User: The target is a Sce7726 family protein from Curtobacterium.

Target sequence: MAACCPDASEDAHSRDRDRVRMTAIAPSMAASERSAGTTDADLRAALLSQLARARRQQYIVEEMGIAGEARVDVALIGDHLHGFEIKSERDSLRRLPTQVEVYSRVFDYVTLVVDTRHLDGARRIIPDWWGVTEARTTRSGMRLVRRSQARRNRTLDPWYLTSLLWRDEALEVLALLGSDRGMRSKNGTQLRRALVEQASTNALRDAVRSRLQLRRDWRPAAQ

Starting nanobody sequence: QWQLVESGGGLVQAGGSLRLSCTASGFTNPPPLMGWYRQTAGNEREWVAFISSKGKPYYADSVKGRFTISRDNAKNTVYLQMNSLKPEDTAVYYCAAFQRRLVGGPSILLAYWGQGTPVTVSS

Structure prediction before any mutation:
Amino acid sequence: MAACCPDASEDAHSRDRDRVRMTAIAPSMAASERSAGTTDADLRAALLSQLARARRQQYIVEEMGIAGEARVDVALIGDHLHGFEIKSERDSLRRLPTQVEVYSRVFDYVTLVVDTRHLDGARRIIPDWWGVTEARTTRSGMRLVRRSQARRNRTLDPWYLTSLLWRDEALEVLALLGSDRGMRSKNGTQLRRALVEQASTNALRDAVRSRLQLRRDWRPAAQ
Amino acid sequence: QWQLVESGGGLVQAGGSLRLSCTASGFTNPPPLMGWYRQTAGNEREWVAFISSKGKPYYADSVKGRFTISRDNAKNTVYLQMNSLKPEDTAVYYCAAFQRRLVGGPSILLAYWGQGTPVTVSS
């Protein structure tokens, strides 16, 4: 009682892909990373592609923690510290005000990379010195369109800058300042306080940038 | 130790085609990005194309529509099919790979370079 006709659509399979028989379920390429949506993964890949095409030596760091209060999606560490926050189609803007407060204390430049659907809402939240890049999905892949240029941050916070250093790095910076006597027994908070007292904000920013560029393996964010 | 080996360069007439290959060895996971740059004498390297580990391509405006980048993760090989070549495409073409060192935490994205393969397009 198999009533039926063969399924004619099966005959249309392309020979190049596979003569496969079928399929039903998607095999996962490692479960395809379980991304929050194609726009999220594609937007990150588009950003990394854009940053990598610059020819100069630079360090691109993903998921950099800041003060235990936030984690930036991408940081570019070169002549300046430049943070990049991604807001894909499925993200909410609920955490953006907090991210603005935290990132604006440590980065020389910040750029928001934002799906078109969030562009106007995000512009009402971020300060005018943040850069804005719109992420659009096209047939040829993710396209990034700069809407405004990031400008230099004037609100760096020396306490937050010191949070970017590991304990051993903080001791090394104090030694360069001639101020490490008796500091090896101090806890991290005491070292950070000493750094803020002994160096200008610009000197701290320069020291932090230099130490981040010297890291060979980044530790998990357990500091 | 890992390395990147390019092949497929050579001399071709304007309007012709070439296919470049770049095989990466020594990587345990496919690099998140691989691609091509080119350089002419006296100039800085110019980005040409990238492809992500998921197969998403990106092209410079100067080559879009003429060049196609593709990737075979099983062979850790990236290909650049260059069609409708012009004399201004003459350059040394360098393969590049960008790899993470850690997963699940802060990770630097390291750049790795091949030795280059020359391409000459004669008029």

Every structure and binding outcome here comes from prediction, with nothing measured. What do the CDR3 edits P106F and L109M do?

Model: Predicted affinity decreases sharply. In the starting design, our reference until a mutant beats it, binder P106 rests against target W218 and P220, while L109 meets target I60 through packing and a backbone hydrogen bond. The mutant cannot be placed reliably on the target. Losing proline's rigidity or leucine's shape might matter, but the two effects cannot be separated.

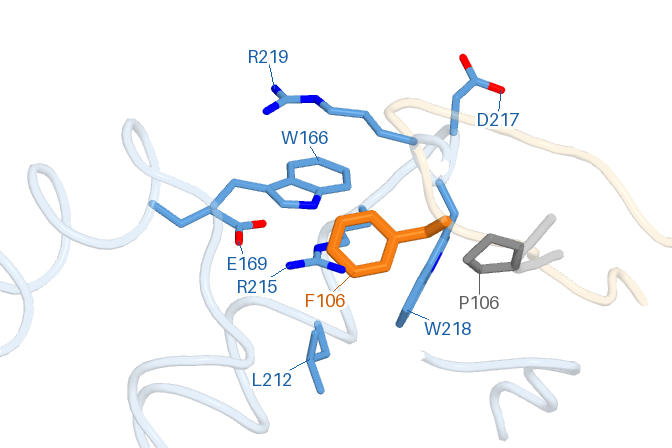
P106F is overlaid on the reference pose near target D217, W218 and R219, with the old side chain gray, the new one orange and target residues blue. Here and below, any dashes link polar atoms that lie close in one sampled model; the description keeps to bonds found in a majority of the models.

User: What about P30E, in CDR1?

Model: It underperforms badly in silico. Binder P30 has no consistent contact with the target, and the mutant has no dependable pose, so contacts do not explain the drop. Proline restricts the backbone and may help shape this loop.

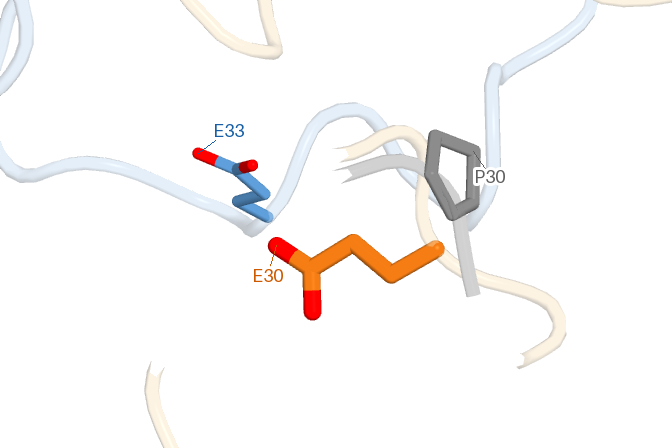
P30E is overlaid on the reference pose near target E33.

User: How does K56L in CDR2 fare?

Model: Computed binding goes up substantially, making this mutant the reference. Binder K56 forms a salt bridge with target D42, whereas leucine lies against both D42 and R34. The nanobody also repositions: its Y37 reaches target A3, its F98 meets target C5, and its A111 forms a backbone hydrogen bond with target P6. An exposed salt bridge is often worth little, and the added packing and hold on the target's N-terminal loop plausibly outweigh it.

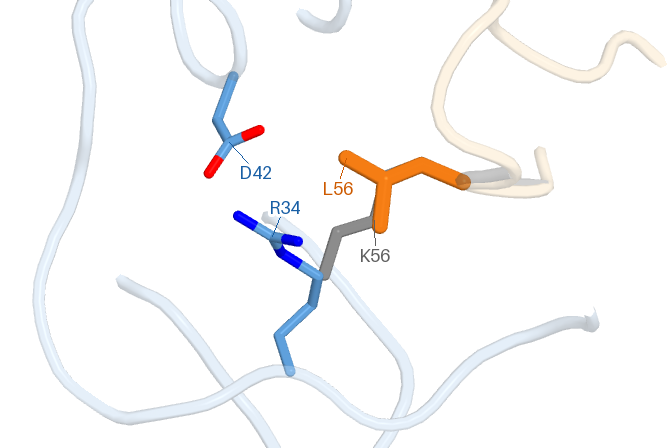
K56L is shown with target R34 and D42.

User: What happens with N29I in CDR1 plus Y58L in CDR2?

Model: The mutant is predicted to bind far worse. In the reference, binder N29 only grazes target R21 and M22, while Y58 lies on a target helix at A46 and S49. No trustworthy placement emerges after the edits. Losing the ring is a reasonable suspect, though this pair alone cannot establish that.

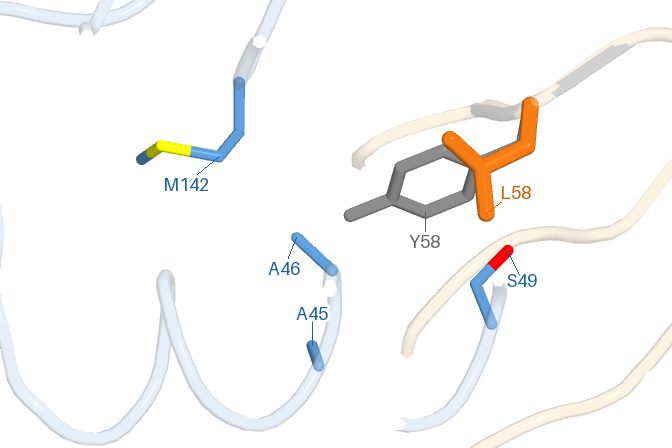
Y58L is overlaid on the reference pose beside target A45, A46, S49 and M142.

User: And P30I?

Model: The modelled interface deteriorates markedly. In the current reference, binder P30 touches target I25, but isoleucine finds no lasting partner. The nanobody moves, gaining packing between its R101 and target D217 while losing the contacts with target A3, C5 and P6 that came with K56L. Since charged and hydrophobic replacements both fare poorly, proline's backbone constraint is probably what counts.

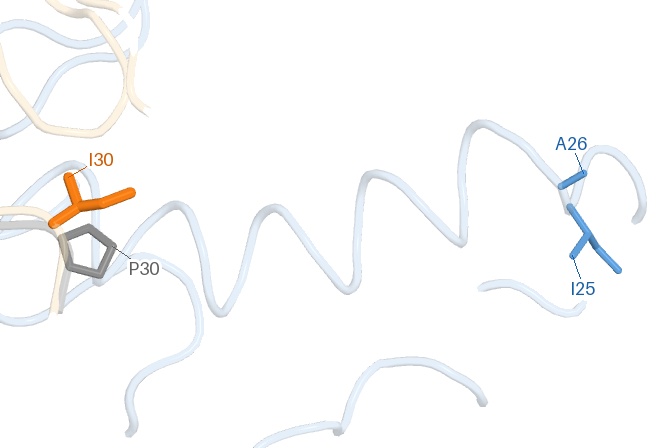
P30I is shown with target I25 and A26.

User: What does Y58L do by itself?

Model: Computed binding goes down steeply. Tyrosine's fit against target A46 and S49 gives way to a complex with no reliable arrangement, so this edit is damaging even without N29I. Leucine is hydrophobic, but may not cover this stretch of small helical residues as a flat ring can.

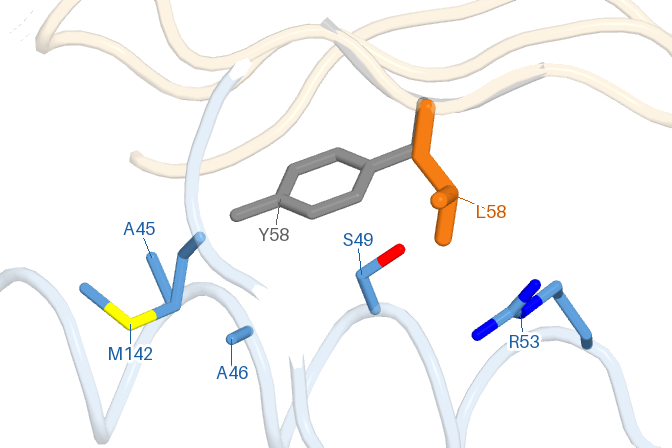
Y58L is overlaid on the reference pose near target A46, S49 and R53.

User: How about K54M in CDR2 with G105R in CDR3?

Model: Predicted affinity is essentially unchanged, and the reference stays. Binder K54 skims target M29, A41 and D42, while methionine settles against A41. Binder G105 lightly brushes target E62 and E63, while arginine leans on target R71, bringing two positive charges together. The binder also slides, losing contacts with target A3, C5 and P6. The added packing may offset those costs.

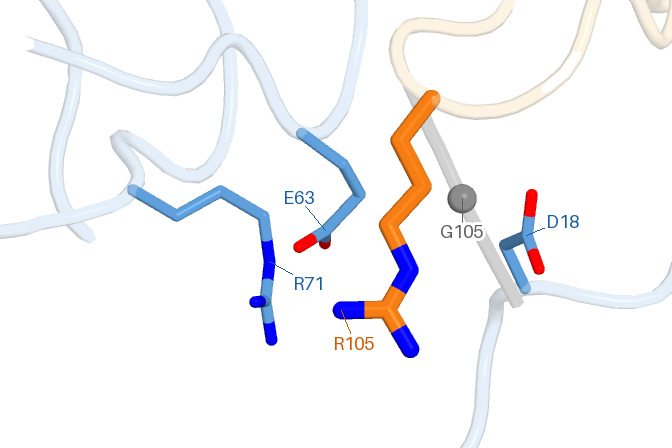
G105R is shown with target D18, E63 and R71.

User: What comes of L102P and L109I, both in CDR3?

Model: This pair underperforms in silico by a wide margin. Binder position 102 has no stable contact before or after. I109 keeps the packing and backbone bond with target I60, but trades target C5 for L48, and other links to target A3, C5 and P6 disappear as the binder moves. Proline could bend the loop, or isoleucine's branch near the backbone could alter its seating.

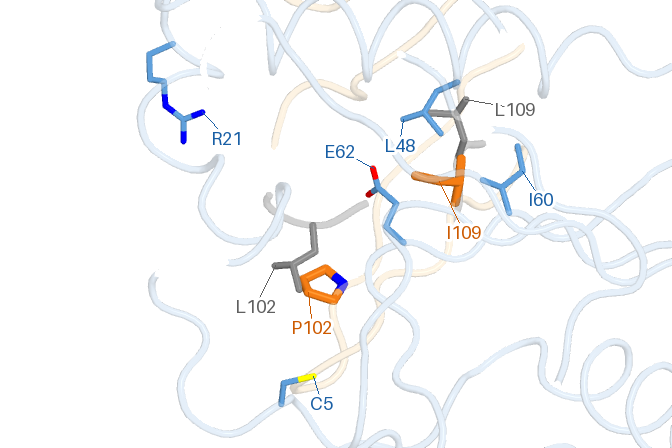
L109I and L102P are shown with target C5, R21, L48, I60 and E62.

User: What is the effect of Y58R?

Model: Predicted affinity decreases greatly. Where tyrosine covers target A46 and S49, the arginine mutant yields no credible docking. A flexible, charged chain seems no better a substitute for the ring than leucine.

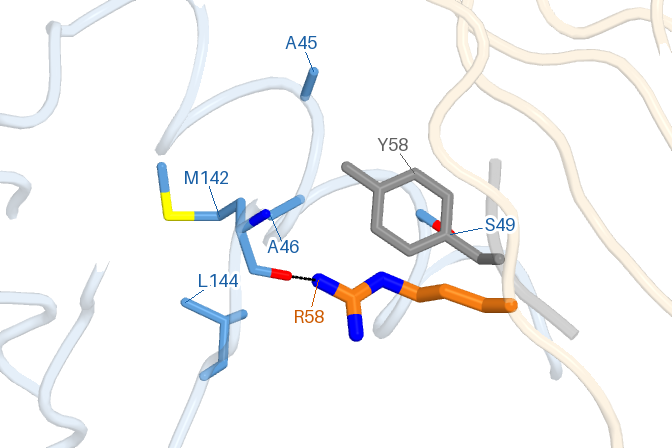
Y58R is shown with target A45, A46, S49, M142 and L144.

User: And L109I together with A111V, also in CDR3?

Model: The mutant is predicted to bind much worse, and it adopts a different pose. Binder I109 retains its backbone bond with target I60, but touches E62 in place of C5. Binder A111 makes backbone hydrogen bonds with target P6 and A8, whereas valine sits against target A52. A larger side chain might obstruct that backbone pairing, although L109I could also be responsible.

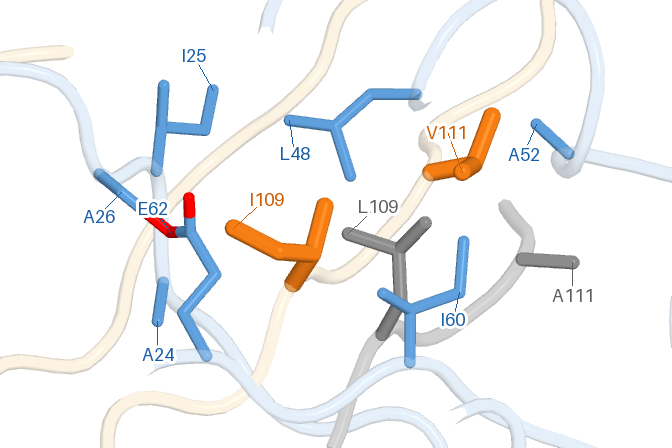
L109I and A111V are shown with target L48, A52, I60 and E62.

User: How does K54S compare?

Model: It outperforms the reference in silico and takes its place, with K56L retained. Lysine's glancing contacts with target M29, A41 and D42 become a hydrogen bond from serine to D42. As the pose adjusts, binder L110 gains target A8, while binder Y37 and W113 lose target A3 and A2, respectively. A short hydroxyl side chain appears well placed to engage the aspartate.

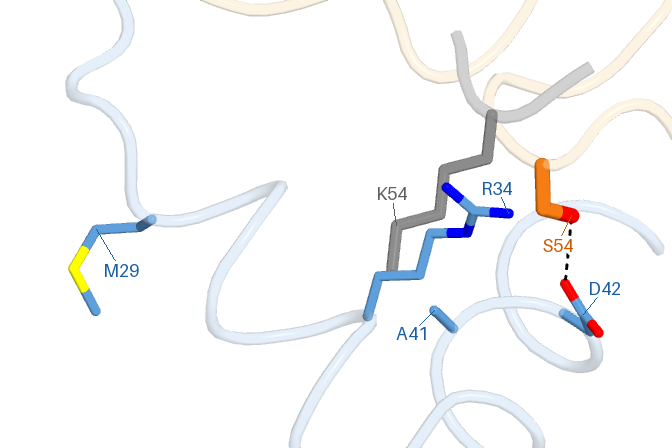
K54S is shown with target M29, R34, A41 and D42.

User: What about L33I in CDR1 with A111L?

Model: Computed binding goes down a long way. Binder position 33 contacts target L48 and S49 with either side chain. At 111, alanine's contact with target C5 and backbone bonds with P6 and A8 are replaced by leucine touching target Q57. Binder W2, F98 and I108 also lose target S9, C5 and P6, respectively. These losses point toward bulk at 111, without clearing L33I.

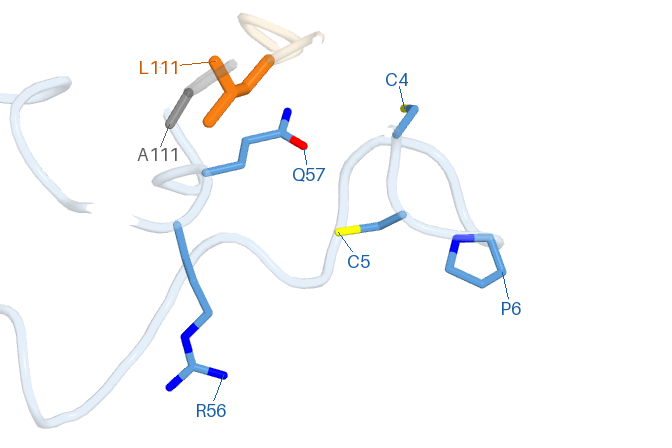
A111L is shown with target C4, C5, P6, R56 and Q57.

User: What do Y58F and the CDR3 edit I108V give?

Model: The modelled interface improves, and both edits join the reference. F58 keeps the ring against target A46 and S49 and adds A45, suggesting that tyrosine's hydroxyl is dispensable. The smaller V108 keeps target W218 but gives up P6 and Y59.

The binder resettles as well. Its R100 presses against target E62 while nearing the like-charged R44, and its R101 exchanges a salt bridge with target D217 for a hydrogen bond to that residue's backbone. Binder P106 and A111 lose their packing with target W218 and C5, respectively. Neither edit can be credited alone.

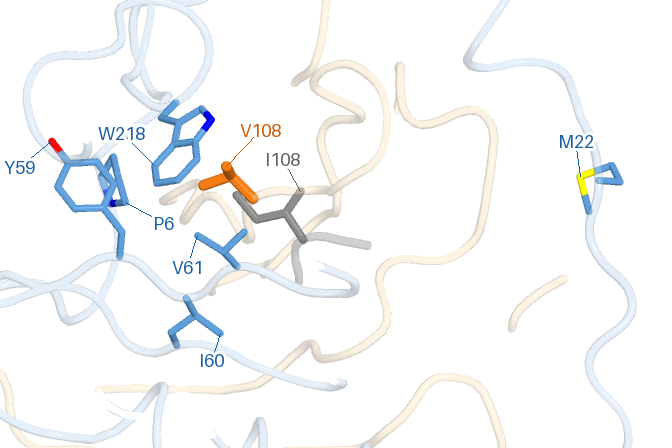
I108V is shown with target P6, Y59, I60 and W218.

User: How do F58L and A111V fare together?

Model: Predicted affinity decreases heavily. Binder F58 spans target A45, A46 and S49, but leucine reaches only S49. V111 touches target R55 in place of alanine's backbone bonds with P6 and A8. In the displaced pose, binder L33 loses target L48 and binder L56 loses target G141. This fits a preference for a ring at 58 and a small residue at 111, though their shares are unknown.

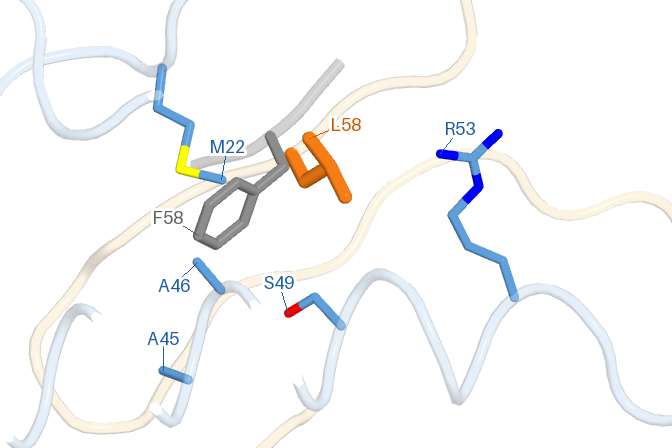
F58L is shown with target A45, A46, S49 and R53.

User: Which design ranks highest overall?

Model: The mutant carrying K54S, K56L, Y58F and I108V. It is predicted to bind far better than the start, and its interface is modelled with confidence.

Its sequence is: QWQLVESGGGLVQAGGSLRLSCTASGFTNPPPLMGWYRQTAGNEREWVAFISSSGLPFYADSVKGRFTISRDNAKNTVYLQMNSLKPEDTAVYYCAAFQRRLVGGPSVLLAYWGQGTPVTVSS

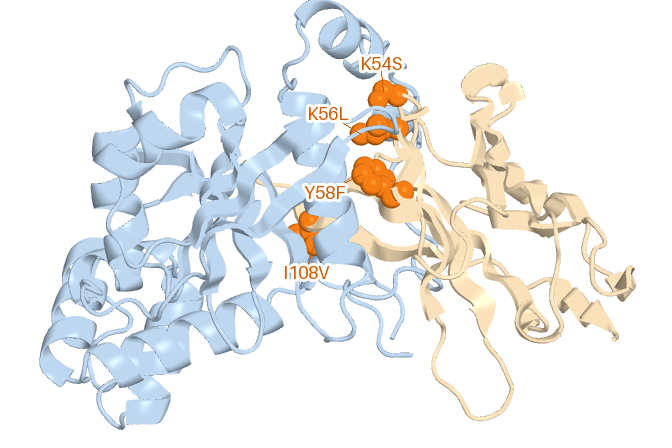
The whole final complex is shown with the target pale blue, the binder pale orange and the side chains from K54S, K56L, Y58F and I108V as orange spheres.

User: What does this target want from a binder?

Model: The predictions favor hydrophobic and aromatic cover along the target helix from D42 to R53, supplied by binder L33, W47, F50, L56, F58 and F98. Position 58 does best with an aromatic ring. Beside target D42, leucine at 56 and a small hydrogen-bonding serine at 54 each beat lysine, despite its complementary charge.

In CDR3, the favored design relies on backbone pairing: binder S107 with target E62, L109 with target I60, and A111 with target P6 and A8. Binder R100 adds a salt bridge to target E62, and valines at 103 and 108 lie against target W218.

The predictions argue against replacing binder P30 or putting leucine or arginine at 58. They also favor keeping P106, L109 and a small A111, although that evidence comes only from paired edits.